# Shaping a nanobody interface against Rof

The starting design is a 119-residue nanobody modelled against the transcriptional antiterminator Rof from Pleurocapsales, with all three of its CDR loops touching the target.

Target sequence: MSNYTPVSCELYDHLEAIATLKQECSLTYKQENGQWAKARGKIVDVYAADGADWCKLSDDTVIRLDQIEDFESN

Starting design: QVQLVESGGGLVQPGGSLRLSCAASGFTLSKAINYWVRQAPGKGPEWLSHMSRSGYIVKYTDSVKGRFTISRDNAKNTLYLQMNSLKPDDTAVYYCVALDVDNGLREYWGQGTQVTVSS

Folding the sequences together gives this model.
Amino acid sequence: MSNYTPVSCELYDHLEAIATLKQECSLTYKQENGQWAKARGKIVDVYAADGADWCKLSDDTVIRLDQIEDFESN
Amino acid sequence: QVQLVESGGGLVQPGGSLRLSCAASGFTLSKAINYWVRQAPGKGPEWLSHMSRSGYIVKYTDSVKGRFTISRDNAKNTLYLQMNSLKPDDTAVYYCVALDVDNGLREYWGQGTQVTVSS
Repeated sequence: MSNYTPVSCELYDHLEAIATLKQECSLTYKQENGQWAKARGKIVDVYAADGADWCKLSDDTVIRLDQIEDFESN
Repeated sequence: QVQLVESGGGLVQPGGSLRLSCAASGFTLSKAINYWVRQAPGKGPEWLSHMSRSGYIVKYTDSVKGRFTISRDNAKNTLYLQMNSLKPDDTAVYYCVALDVDNGLREYWGQGTQVTVSS
């Protein structure tokens, strides 16, 4: 696992708000192999583990917050 | 036709500053993830900084953090890179890249602008 760089409080709080409001969102993120990916769904959890912050989507996709490069919500 | 055109490159002494511009036509920059990438001679591309569609996410690679600032003027459909405290290692061709999230993550690249930092 690469070293985690904490994301801004503004981004963290925005993702938690999206999760709390149960909004559908699209996340564009960079995978560990350097390739871009998209995920769409609701954020069901935003949490800290293993020295990093994570979000989990309704399809069980787990993304480390510093991998997120773009998002859009309803 | 999507077109990205970089400008503002040139020769500058160490410690100097340059501001790069990337004017887009044929699509709206704020509908794409916008990147600055550079390529030095004999090296692969290095992603320097990006800005999300909304602007909520702005990131920098460690080698430029604190020296370079990405910004975007949505009214002018133009992306900028303010480069301060330039070093010889910053010598490269600098590219503007737009990643079209709604079109299969397609990348559109400019032709690049040369930055040379030398005394």

The structures here are computed, and each verdict reflects a predicted interface rather than a measured affinity. Residues are numbered sequentially along each chain, not by an antibody scheme.

The binder's I33, Y35, L99 and L105 gather around the target's W36. CDR2 lies along an acidic target strand carrying E69, D70 and E72, where the binder's R53 and K59 form salt bridges. The same loop reaches a target helix bearing L11 and H14.

## CDR2 between helix and strand

The first variant makes the edit I57R in CDR2, replacing an isoleucine that rests against the target's L11 and its stretch from I68 to F71. Predicted binding stays about the same, so the starting design is retained. The arginine still meets L11 and hydrogen-bonds to the target's I68 backbone, while the binder's K59 loses its own bond there. Gains and losses may roughly cancel.

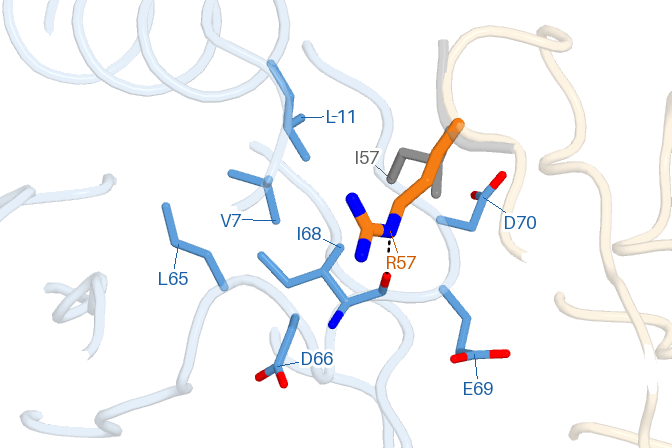
I57R beside target L11 and I68 to D70, with the old side chain in gray, the new one in orange and target residues in blue. Dashes in these pictures mark polar contacts in a single prediction; only those that persist from model to model count as bonds in the text.

I57A shortens the same isoleucine to a methyl group. This edit is expected to help, and the variant becomes the best design so far. The alanine has no lasting contact with the target, and the binder's H50 and K59 each lose a hydrogen bond, although its E107 now reaches the target's W36. These contacts do not readily explain the gain; removing bulk may let the nanobody settle differently.

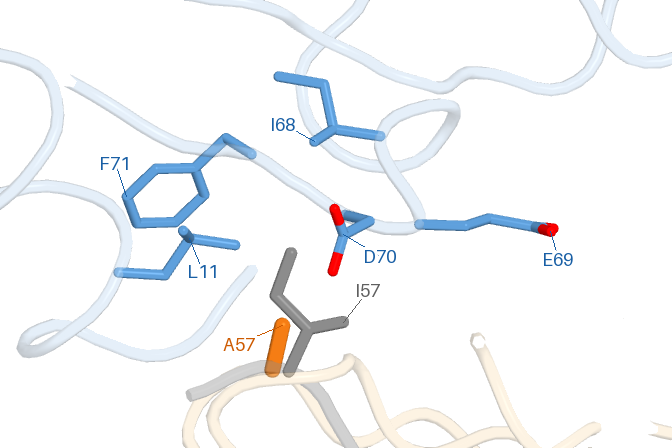
I57A with target L11 and I68 to F71.

## Around the target's W36 and E69

With A57 in place, Y35R replaces a CDR1 tyrosine that lies against the target's W36 and E69 and hydrogen-bonds to both. The change is expected to hurt. No reliable binding pose emerges, so there are no new contacts to read. A positive charge might seem to suit E69, but arginine probably cannot reproduce the fit of the aromatic ring.

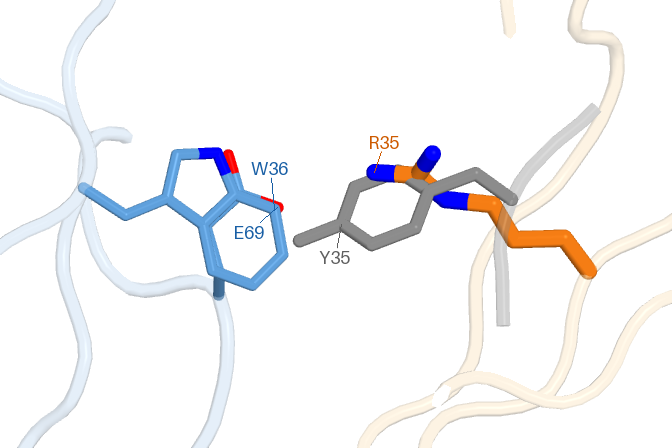
Y35R with target W36 and E69.

In CDR2, H50R lengthens a side chain that touches the target's E69. It is expected to make little difference and is not kept. The arginine forms a salt bridge with E69 and bonds to the target backbone at I68 and E69, but the binder's Y35, S52 and K59 each give up a contact. The new interactions seem to come at the expense of existing ones.

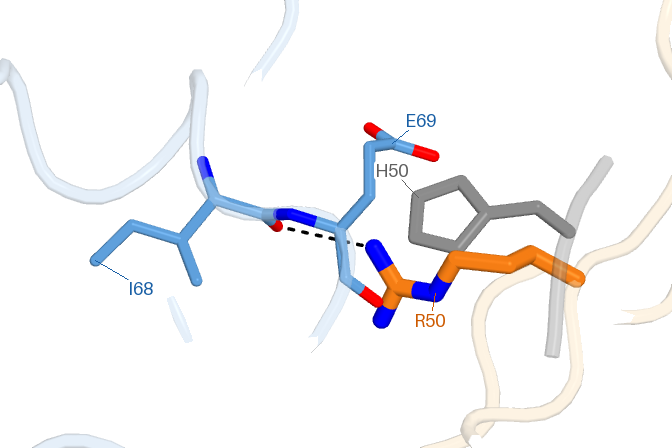
H50R with target I68 and E69.

L99Y puts an aromatic ring in place of a CDR3 leucine that leans on the target's W36. The edit is expected to hurt, and the complex cannot be modelled with confidence. Aromatic rings often pair well with tryptophan, but this space may only accommodate something smaller.

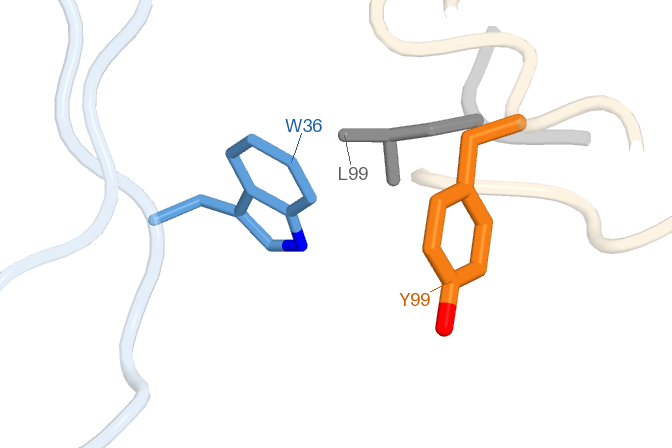
L99Y with target W36.

The next variant carries I33P, at a CDR1 position that now contacts the target's T28, E69 and D70. It is expected to hurt badly. No dependable pose is found. Proline restricts the backbone and removes its amide hydrogen, so it may distort the loop as well as sacrifice the isoleucine's packing.

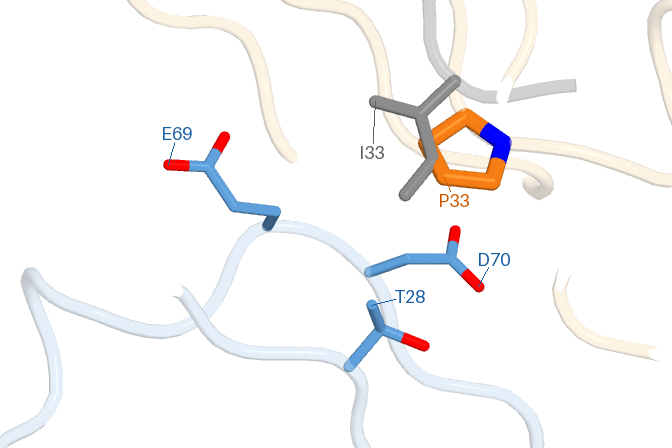
I33P with target T28, E69 and D70.

E107H changes the CDR3 glutamate that has come to sit against the target's W36. This too is expected to hurt a great deal, and the binder's placement becomes uncertain. The original contact alone does not explain so large an effect.

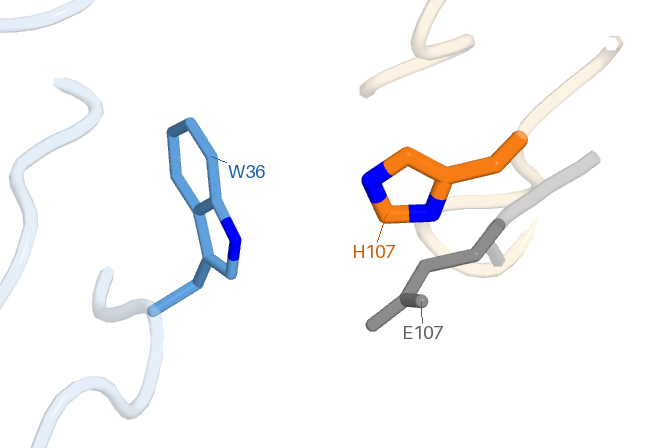
E107H with target W36.

## Along the acidic strand and neighboring helix

The binder's R53 forms salt bridges with the target's D70 and E72, and its backbone hydrogen-bonds to D70. R53T substitutes a short, neutral side chain. The edit is expected to hurt, and no convincing pose results. Losing a long, positive side chain between two carboxylates is the likely cause.

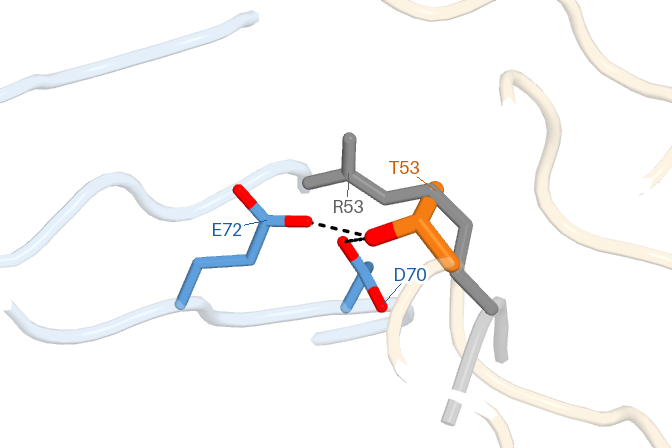
R53T with target D70 and E72.

The best design so far still carries only I57A, and its CDR2 residue Y56 touches just the target's E10. Y56I exchanges that ring for a branched aliphatic group. It is expected to help greatly and is carried forward. The isoleucine nestles among the target's E10, L11, H14 and F71. In addition, the binder's A57 now meets L11, and its K59 gains a salt bridge with the target's D66. A compact hydrophobic group appears to fit between helix and strand better than tyrosine does.

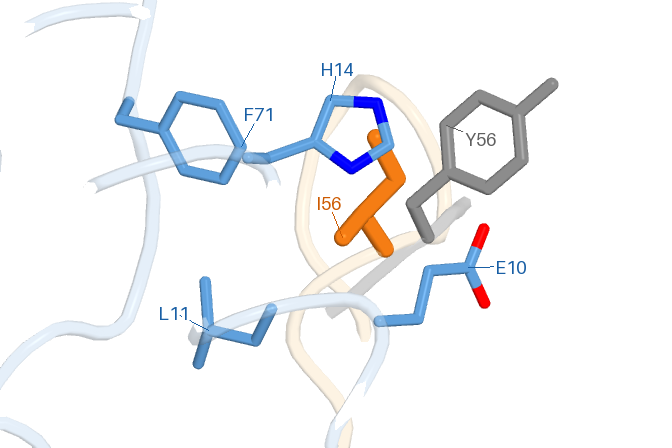
Y56I with target E10, L11, H14 and F71.

On this new background, R53H replaces the arginine that still pairs with the target's D70 and E72. It is expected to hurt severely. Histidine touches both residues and hydrogen-bonds to D70, but the salt bridges disappear. Since histidine is mostly uncharged at neutral pH, this result and the threonine variant suggest that the site needs positive charge as well as contact.

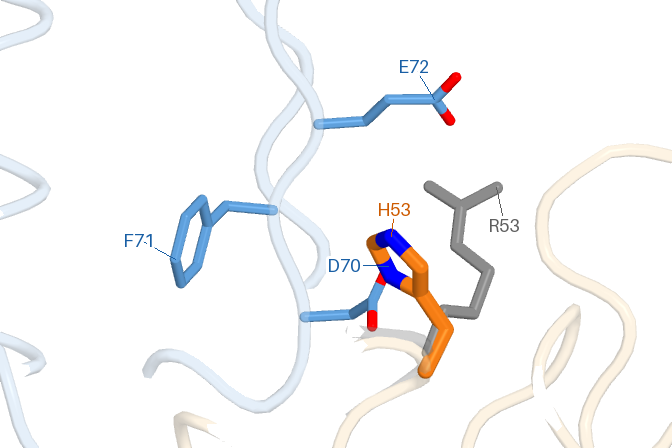
R53H with target D70, F71 and E72.

H50N swaps the histidine lying against the target's E69 for a smaller amide. The edit is expected to help, and it joins I57A and Y56I in the best design so far. Asparagine keeps the contact with E69, while the binder's I33 loses its own. The binder's K59 also switches its salt bridge from the target's D66 to E69. Asparagine may leave more room for that pairing than histidine or arginine does.

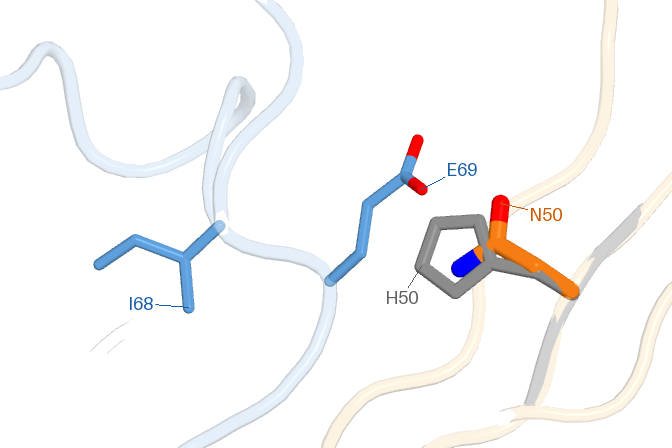
H50N with target I68 and E69.

A57R returns to the binder's alanine, which now touches the target's L11. This time arginine is expected to hurt markedly. It contacts the target's L11 and E69 and bonds to the backbone of D66 and I68, while the binder's N50 parts from E69. The earlier neutral result compared arginine with isoleucine, in a different background. Both results fit the idea that bulk here is costly, even when it adds hydrogen bonds.

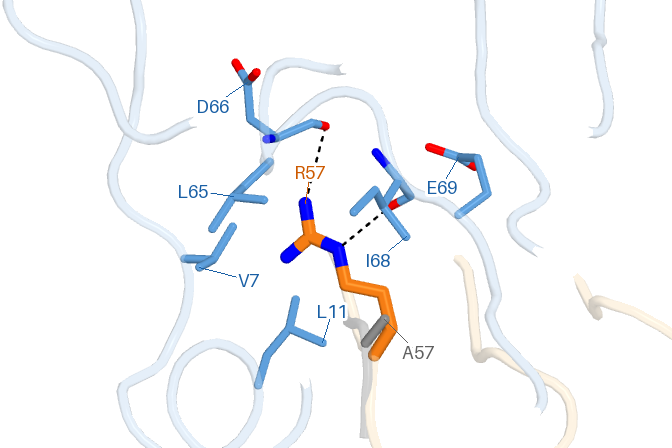
A57R with target L11, D66, I68 and E69.

## CDR1 and CDR3 beside the target's W36

Y35N shrinks the binder tyrosine that spans the target's W36 and E69. The change is expected to hurt considerably. Asparagine makes no stable contact with the target, and the binder's framework residue W47 loses touch with W36. Taken with the arginine variant, this suggests that polarity cannot substitute for the shape and reach of tyrosine.

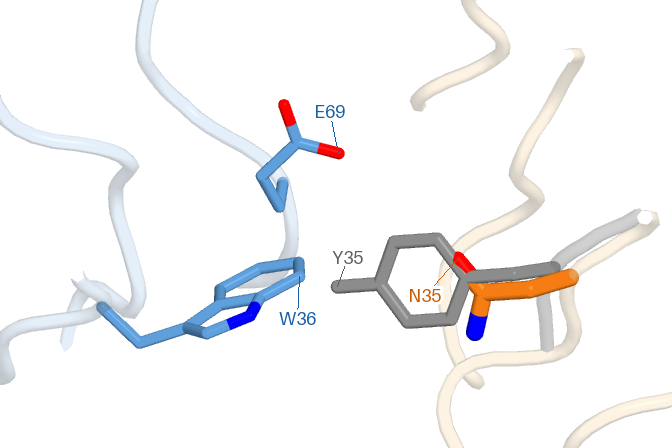
Y35N with target W36 and E69.

In CDR3, L105F enlarges a leucine that sits against the target's W36 and K38. It is expected to hurt substantially. Phenylalanine keeps W36 but loses K38, and the binder's Y35 loses both its hydrogen bond to W36 and its packing against the target's E69. As may happen with L99Y, an added ring seems to disturb the cluster around the tryptophan.

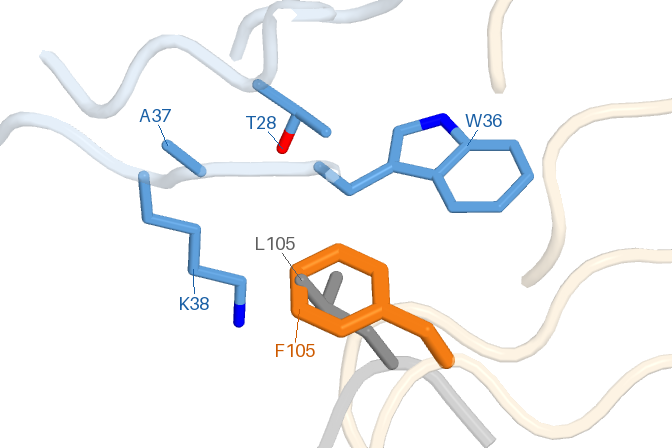
L105F with target T28, W36, A37 and K38.

## Facing the target's L11

A57Q places a longer, neutral polar side chain where the binder's alanine meets the target's L11. This edit is expected to hurt strongly. Glutamine retains L11 and bonds to the target's I68 backbone, but the binder's I56 loses contact with the target's L11 and H14. The extra bond probably cannot repay the packing lost next door.

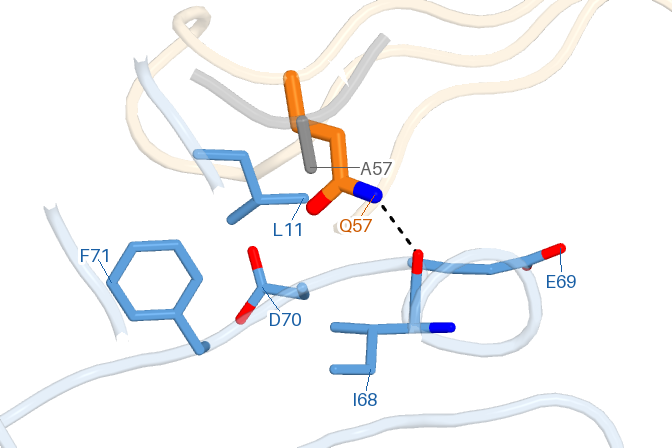
A57Q with target L11 and I68 to F71.

A57G removes the methyl group that touches the target's L11. It is also expected to hurt a great deal, so alanine stays. Glycine only grazes L11, and the binder's N50 no longer rests on the target's E69. The lost packing, a more flexible loop, or both may be responsible.

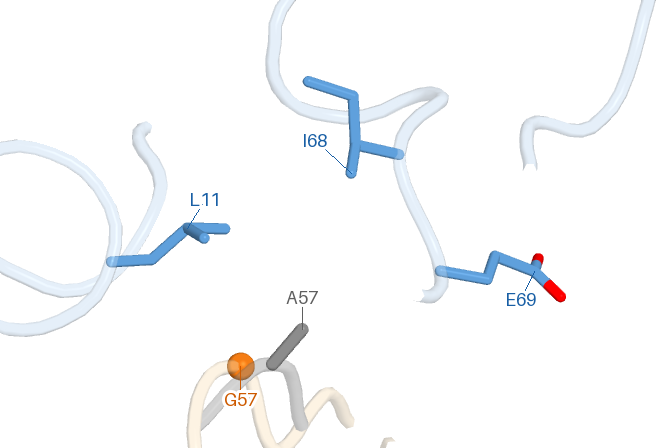
A57G with target L11, I68 and E69.

## The whole interface

The best design overall combines H50N, Y56I and I57A, all in CDR2. Together these edits are expected to help greatly relative to the start, although confidence in the modelled interface is only moderate.

Final design: QVQLVESGGGLVQPGGSLRLSCAASGFTLSKAINYWVRQAPGKGPEWLSNMSRSGIAVKYTDSVKGRFTISRDNAKNTLYLQMNSLKPDDTAVYYCVALDVDNGLREYWGQGTQVTVSS

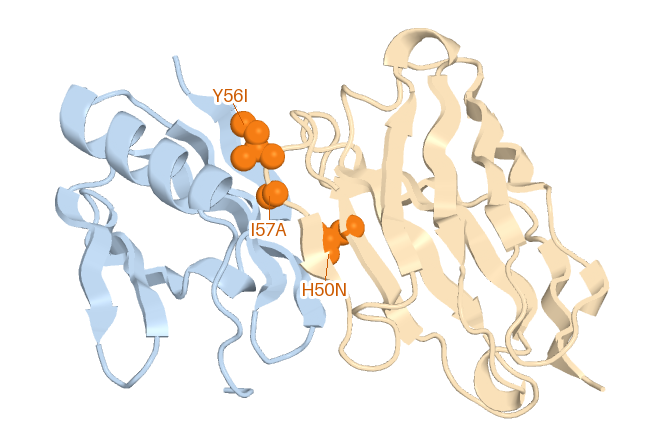
The final complex, with the target in pale blue, the binder in pale orange and the side chains changed by H50N, Y56I and I57A as orange spheres.

Between the target's helix and strand, the predictions favor a compact hydrophobic isoleucine at binder position 56, with alanine beside it at 57. Glycine appears too small there, and every larger side chain tried fares worse than alanine.

Along the acidic strand, they favor arginine at binder position 53 to pair with the target's D70 and E72. They also favor a small, polar asparagine at binder position 50, with the binder's K59 forming a salt bridge to the target's E69.

Around the target's W36, they favor keeping the binder's Y35, L99, L105 and E107, with I33 nearby. The edits they disfavor are aromatic replacements for those leucines, proline at 33, histidine at 107, and loss of the tyrosine at 35 or the charge at 53. Extra hydrogen bonds do not by themselves improve predicted binding, so each new contact should be weighed against what its neighbors lose.